# Designing a minibinder for a HEPN AbiU2-like domain-containing protein

The target is a HEPN AbiU2-like domain-containing protein from Gammaproteobacteria.

Target sequence: MPLMPAPVIEKLKLMDSLTEERYVFYRLCAGDIQECVKSLEMLSDAVSDRMRVVLIKASIVSYARPFSGNESQYRDKGKWRLDKKYVPKEFCEVHKQAIEYRDKLIAHSDIPHRSPELLRGGPHFAIGHNAPLDEEYVEFSKVLFPASAALLKELWDLIISYEKESL

Starting binder: MSLLERKEAAKKLLDIASKKGNLKVMAAALSIFGDLYDPDYDGSEEAFKKFVDFVKENIDDPKVEKILD

The predicted pose of the binder on its target:
């Protein structure tokens, strides 16, 4: 049976290059926020205070990535930054704090390496055997989770709307 | 249930869990997002079925059944 090339061609013709890049950007942003949520979900299974600190720091880095213009999001042209207007208003202070924590983590050479393997169970995200868990980060993680969930819901709506228009 | 229908259902279930403050169901809904959008994952229907069963076990709300119809 021959394939129907028209659906593939029509999908490509329904998205201009800028719209396609924006859709991909929102997909990558949602992936970053999902990495944040997954790291926070793993806190309940953490076997040590050191693992909890690693997971919280990773969650902060992942949360902040959409807003930093990270070159890994679009490799060919320019930088995309997620507009903070998509952060629900009740979480604007949590958002600000997450960015401030990310900035502190970057200023120290112990920033967790950004890796899906760390999130999927036992990668070589080795951070030395440091002091006890920073209680400030632990308290922040409790508000970061609902903020991340709310932001992902906003991104999910954007993504679905693009998918409906391309059909 | 089509892939798009599963995506929309998962989002609606996340909304319900969020309003009830049910963190476990919220986490499960956000996790299924990855499976539904993973182009290399072929078994997403089974993962979605398990997610639906988990929601039913953890949220007693007639809106859950309405979304899944």
């Amino acid at each position: 049976m021959p394939l129907m090339p028209a659906p593939v061609i029509e999908k490509l013709k329904l998205m201009d290059s800028l719209t396609e890049e924006r859709y991909v950007f929102y997909r990558l942003c949602a992936g970053d926020i999902q990495e944040c949520v997954k790291s926070l979900e793993m806190l309940s299974d953490a076997v040590s205070d050191r693992m909890r600190v690693v997971l919280i720091k990773a969650s902060i880095v992942s949360y902040a990535r959409p807003f930093s213009g990270n070159e890994s999001q679009y490799r060919d042209k320019g930088k995309w930054r997620l507009d903070k207007k998509y952060v629900p208003k009740e979480f604007c202070e949590v958002h600000k704090q997450a960015i401030e924590y990310r900035d502190k983590l970057i200023a120290h050479s112990d920033i967790p390496h950004r890796s899906p393997e760390l999130l999927r169970g036992g990668p070589h995200f080795a951070i030395g055997h440091n002091a006890p868990l920073d209680e400030e980060y632990v308290e922040f993680s409790k508000v970061l989770f609902p903020a991340s969930a709310a932001l992902l819901k906003e991104l999910w709506d954007l993504i679905i709307s693009y998918e409906k228009e391309s059909l | 249930m089509s892939l798009l229908e599963r995506k929309e259902a998962a989002k609606k279930l996340l909304d319900i869990a969020s309003k009830k403050g049910n963190l476990k169901v919220m986490a499960a809904a956000l996790s299924i997002f990855g499976d539904l959008y993973d182009p290399d994952y072929d078994g997403s229907e089974e993962a979605f079925k398990k997610f639906v069963d988990f929601v039913k076990e953890n949220i007693d709300d007639p809106k859950v059944e309405k979304i899944l119809d």

All structures and binding changes here are computational predictions, unconfirmed by measurement.

## Helix 2 and the surface around target W156

Round 1 is Y37E, and this variant is predicted to bind far less tightly than the starting design. Binder Y37 rests against target R27, W156, I159 and E163, with a hydrogen bond to E163 and a backbone one to R27. The variant has no reliable pose, but glutamate plausibly loses the ring's packing and repels E163.

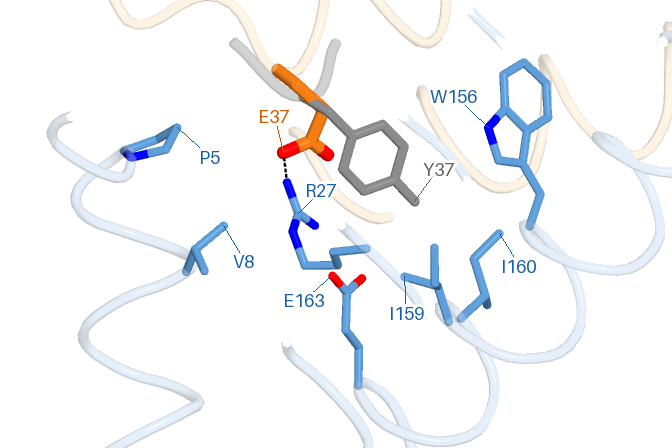
Y37E near target R27, W156, I159 and E163, with the old side chain gray, the new one orange and target residues blue. The close-ups each come from a single predicted structure, whose polar contacts are dashed; the description keeps to bonds found in a majority of the models.

Round 2 pairs A27L with Y37R, which is predicted to be very harmful to binding. Binder A27 sits against target E41, where leucine may be too bulky, and arginine at 37 would bring a positive charge toward target R27. The model cannot place this binder with confidence, and either replacement could be responsible.

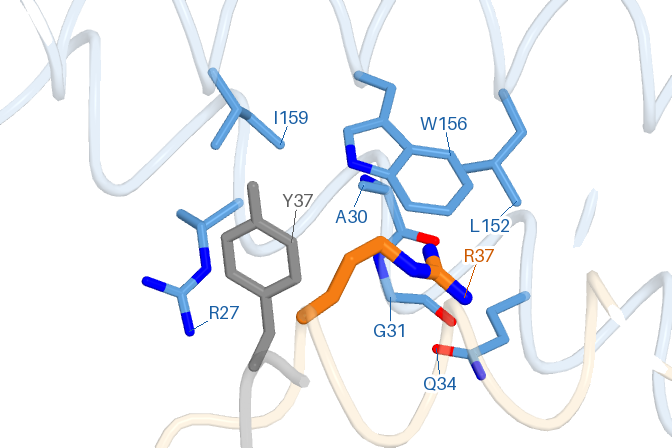
Y37R laid onto the earlier pose, near target R27, W156 and I159.

Round 3 combines A10T and A27Y, and the model says they weaken the interface. The binder's small alanines touch target W156 and E41, respectively. Larger side chains may crowd these spots, though without a dependable pose that remains a guess.

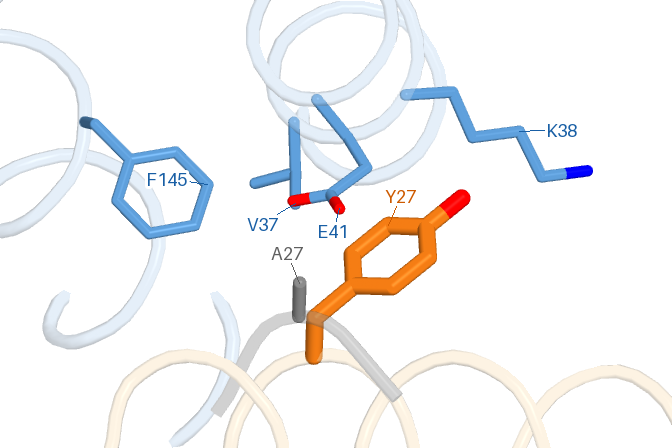
A27Y beside target V37, K38, E41 and F145.

## Contacts around target A149, K38 and K153

Round 4 introduces S18V and G34E, giving a much improved predicted affinity. Binder S18 has no lasting contact, whereas valine settles on target A149 and A150. Binder G34 only grazes target Q34, whereas glutamate lies against it and forms a salt bridge with target K38. Binder M26 also gains target P146 and A149, and binder K11 reaches target K153. Both the nonpolar packing and the charge pairing look useful, so neither gets sole credit. This variant becomes the incumbent.

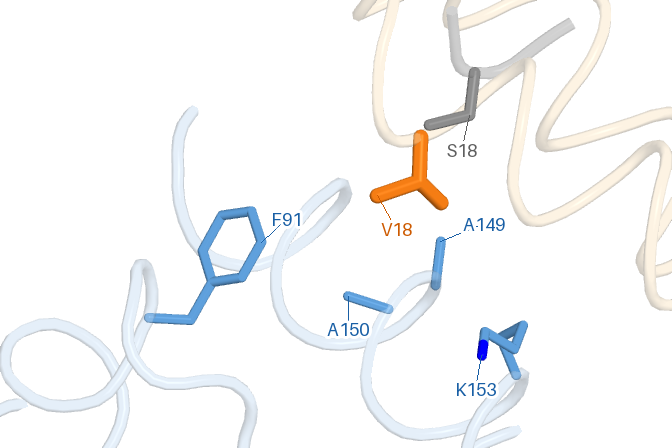
S18V beside target F91, A149, A150 and K153.

Round 5 is D15E, which seems to help predicted binding. In the incumbent, binder D15 touches target K153 but no longer makes the starting design's salt bridge. Glutamate restores it, probably through its extra reach. Binder L23 also picks up target P146, and binder E34 hydrogen bonds to target Q34. E15 is carried forward.

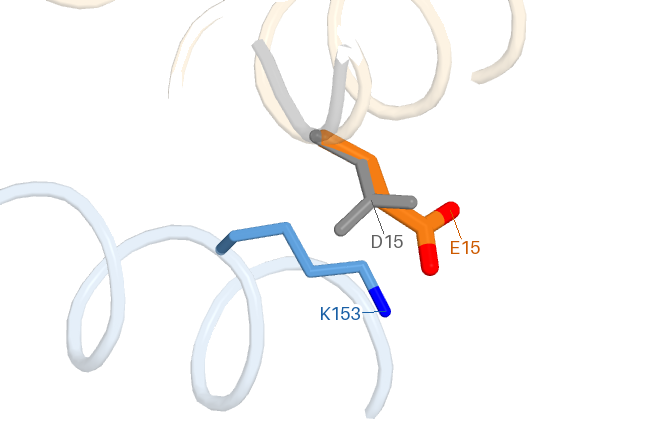
D15E next to target K153.

## The nonpolar center and its charged border

Round 6 is L30E, following which the modelled complex is far less stable. Binder L30 nestles among target V37, A149 and L152, with a backbone hydrogen bond to target Q34. No convincing pose emerges for glutamate, likely because burying a charge among these nonpolar groups is costly.

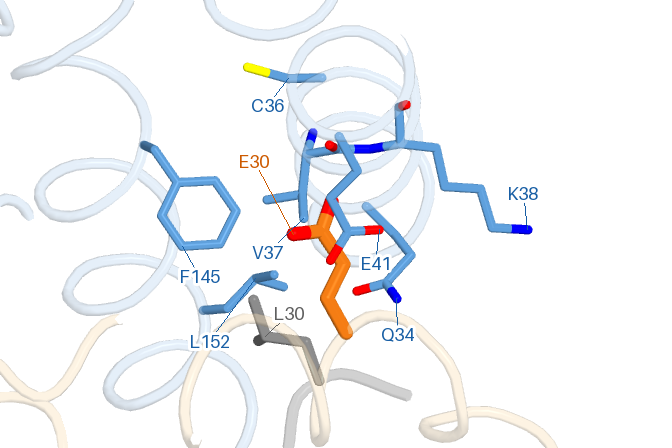
L30E laid onto the earlier pose, near target Q34, V37, F145 and L152.

Round 7 tries K11R, which is predicted to bind less tightly than the incumbent. Arginine keeps lysine's salt bridge with target D157 and its packing on D157 and I160. However, it also brings its charge close to target K153, and that repulsion may explain the loss.

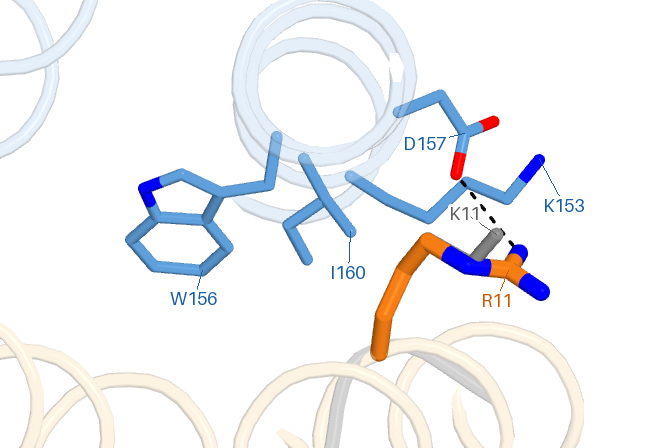
R11 in the K11R variant, among target K153, W156, D157 and I160.

Round 8 applies V18S and E34G, a pair computed to be very damaging to binding. It removes the side chains that cover target A149 and A150 and engage target Q34 and K38, and the pose becomes uncertain. This agrees with round 4 but still does not separate the two positions.

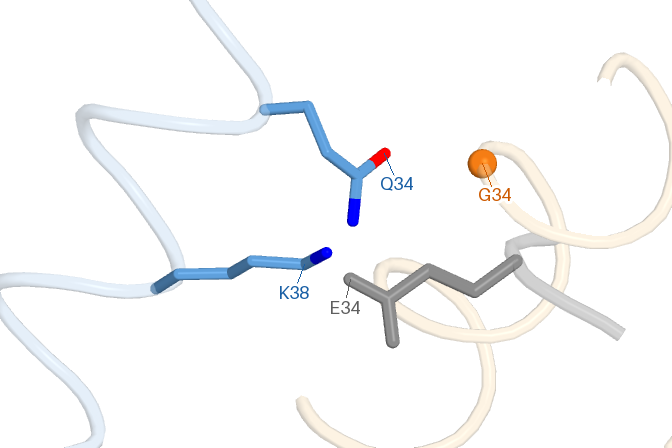
E34G beside target Q34 and K38.

Round 9 combines L30F and Y37F, which the model says greatly weaken the interface. Phenylalanine may be too large for leucine's spot among target V37, A149 and L152. At binder position 37 it lacks the hydroxyl presumably used to bond with target E163. There is no trustworthy pose to test either idea.

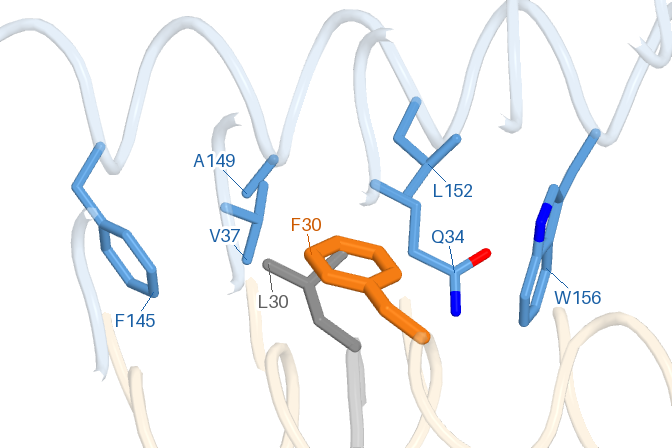
L30F among target V37, F145, A149 and L152.

Round 10 introduces E8G and E15R, leaving predicted affinity severely compromised. Binder E8 lies on target I160 and pairs with K164, while binder E15 pairs with target K153. Glycine removes one attraction and may loosen helix 1, and arginine would turn the other into repulsion. The variant's placement is unresolved.

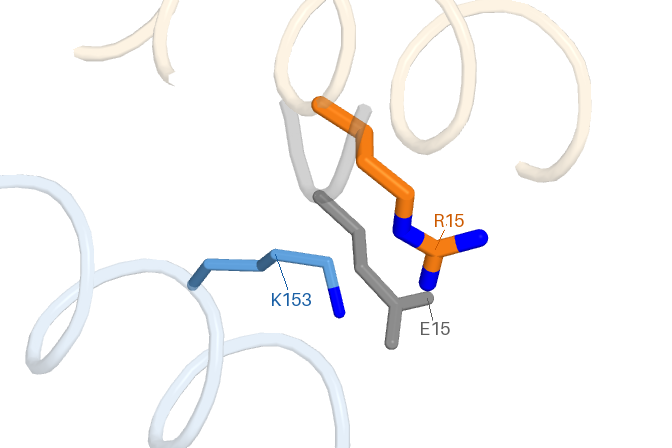
E15R next to target K153.

## Helix packing along target F145, W156 and I160

Round 11 is F33G, which seems to hurt predicted binding badly. Binder F33 leans on target W156, while glycine makes no steady contact. The pose shifts, and binder L23 loses target P146, binder Y37 loses its packing on target R27, and binder E34 loses its hydrogen bond to target Q34. With leucine at 30, the ring appears to help seat helix 2.

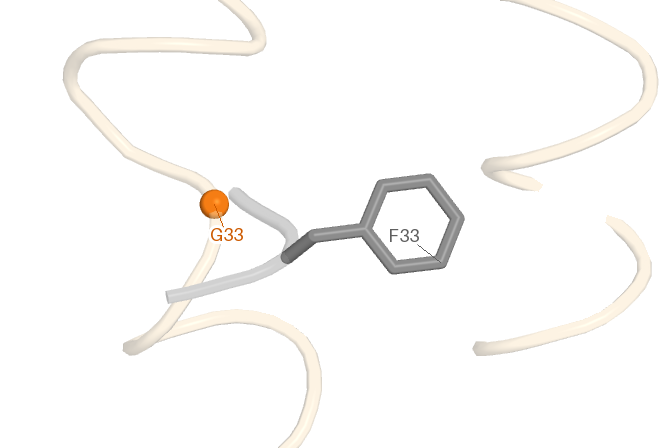
F33G, with the old binder laid onto the new pose and no target residue close enough to draw.

Round 12 makes K7F and L23V, after which the complex is expected to be much less stable. Binder K7 lies on target I160 and forms a salt bridge with E163, which phenylalanine cannot do. Valine may fall short of target F145 and P146, both touched by binder L23. The docking is too uncertain to confirm either explanation.

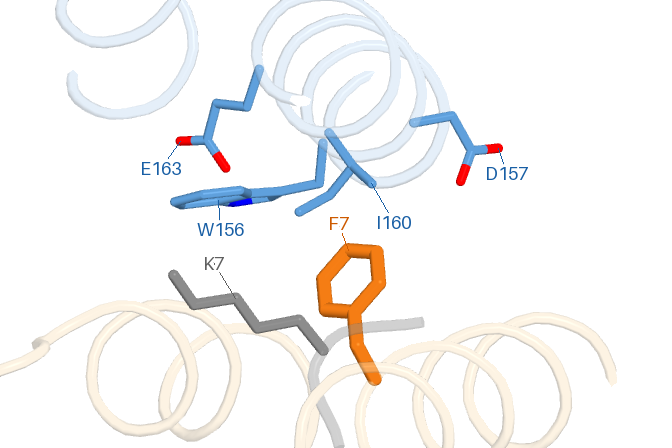
K7F near target W156, D157, I160 and E163.

Round 13 is F33E, and the variant is expected to bind far more weakly than the incumbent. No credible pose is found. Glutamate is probably a poor substitute for a ring against the largely nonpolar face of target W156.

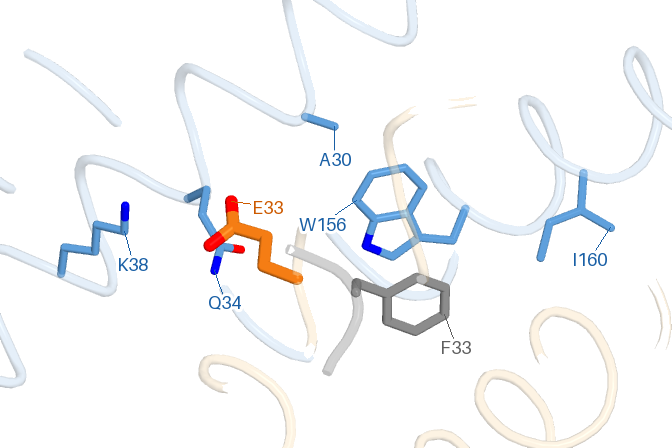
F33E laid onto the earlier pose, near target A30, Q34, K38 and W156.

Round 14 pairs L30I with F33G, which is predicted to benefit binding. Isoleucine keeps leucine's packing on target V37, A149 and L152 and the backbone bond to Q34, while glycine just brushes target Q34 and W156. The peripheral contacts lost in round 11 go again, but binder L14 gains target A149, V18 gains target F91, and Y37 gains target I160.

Only L30I separates this variant from round 11, so isoleucine makes the difference when position 33 is glycine. Its branched shape may let the helices settle differently, though its own unchanged contacts do not show how. L30I is never tested with F33 present. The pair joins the incumbent.

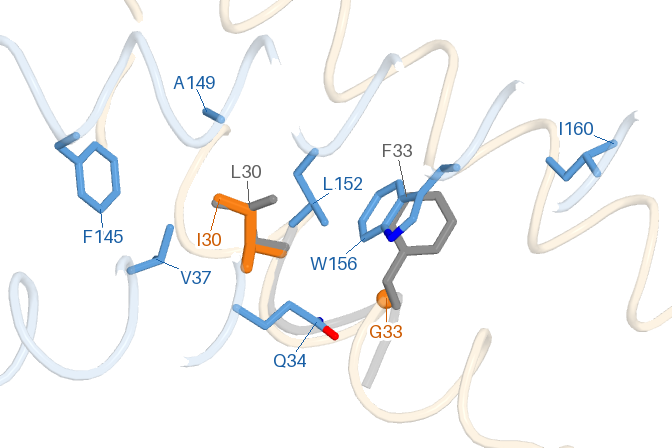
L30I and F33G near target Q34, V37, A149, L152 and W156.

## Salt bridges and the contacts beside target A149

Round 15 combines K7R and E15D, and the model says the interface weakens. Binder R7 keeps the salt bridge to target E163, but leaves I160 and approaches the like-charged R27. Binder D15 touches target K153 without a salt bridge, consistent with round 5. Binder Y37 regains its backbone bond to target R27, apparently too little to compensate.

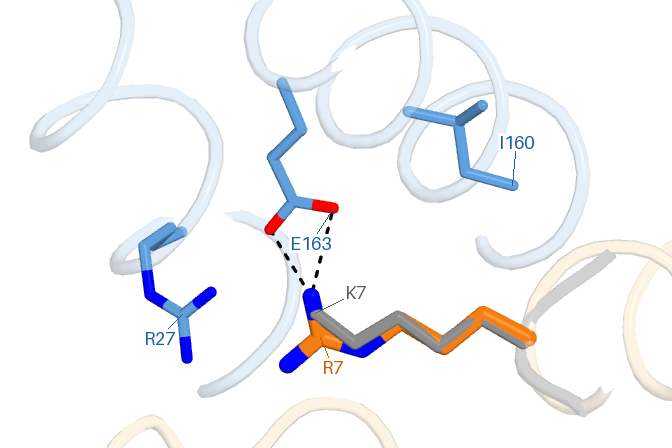
K7R near target R27, I160 and E163.

Round 16 introduces E8Q and V18A, and computed affinity drops sharply. Glutamine lacks the charge that pairs binder E8 with target K164, and alanine offers less surface than binder V18 to target F91, A149 and A150. Either loss could matter, and the variant has no well-defined pose.

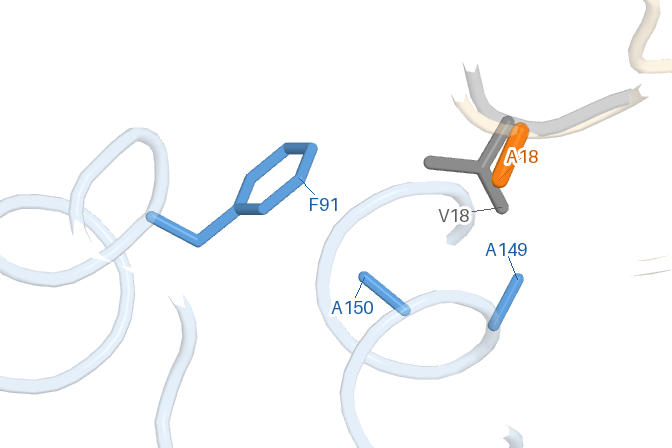
V18A laid onto the earlier pose, beside target F91, A149 and A150.

Round 17 tries K7L and E34D, which seem to hurt predicted binding. Binder L7 packs against target W156 and I160 but gives up the salt bridge to E163. Binder D34 retains its contacts with target Q34 and K38. Meanwhile, binder Y37 trades target W156 and I160 for R27 and E163, and binder P39 leaves target R27. The missing charge pair is a plausible cause, but is not isolated.

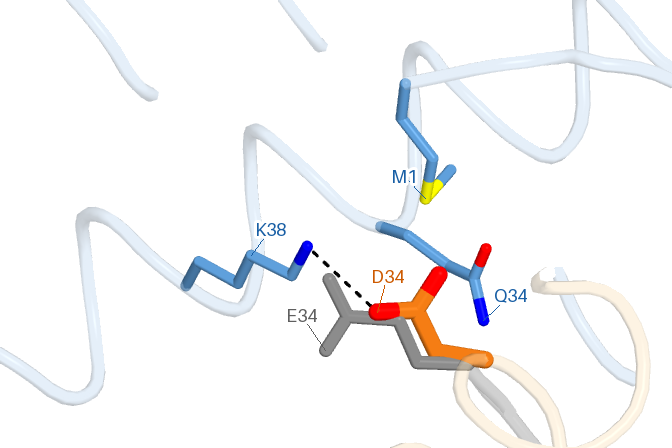
E34D near target M1, Q34 and K38.

Round 18 makes L14W and E34Q, leaving the modelled complex far less stable. Binder L14 fits against target A149, K153 and W156, where tryptophan may be too big. Glutamine at binder position 34 cannot form the salt bridge to target K38. Both explanations are tentative, since the model settles on no clear pose.

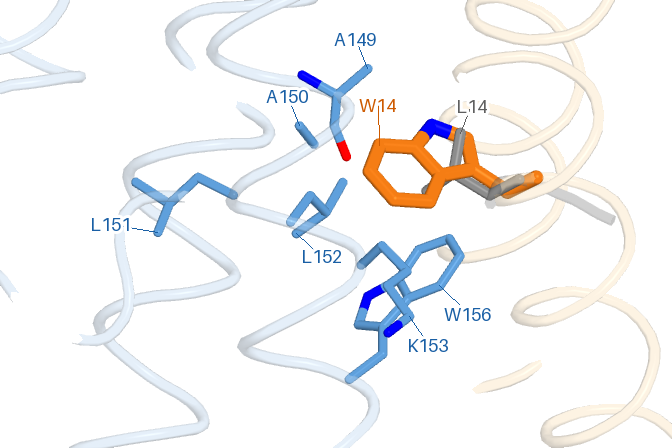
L14W laid onto the earlier pose, near target A149, L152, K153 and W156.

## What this target wants from a binder

The best design is the round 14 variant, carrying D15E, S18V, L30I, F33G and G34E. It has a confidently modelled interface and is predicted to bind far better than the starting design.

Final binder: MSLLERKEAAKKLLEIAVKKGNLKVMAAAISIGEDLYDPDYDGSEEAFKKFVDFVKENIDDPKVEKILD

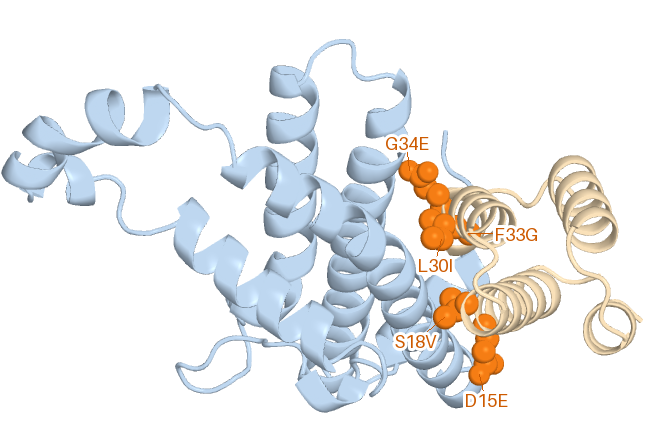
The final complex, with the target pale blue, the binder pale orange and side chains that differ from the start as orange spheres.

The predictions favor a nonpolar center of moderately sized side chains. Binder L14, V18 and I30 surround target A149, while binder L23 and M26 cover target F145. Tyrosine is favored at binder position 37, against target W156, I159 and I160. Position 33 depends on its neighbor, with phenylalanine preferred alongside L30 and glycine working alongside I30.

Around that center, they favor complementary charges with enough reach: lysines at binder positions 7 and 11 for target E163 and D157, and glutamates at 8, 15 and 34 for target K164, K153 and K38.

They disfavor glutamate at binder positions 30, 33 and 37, and arginine at 11. Variants with extra bulk at 10, 14 or 27, a ring at 30, arginine at 7, or a lost salt bridge at the rim also fare worse, although that evidence comes from paired replacements.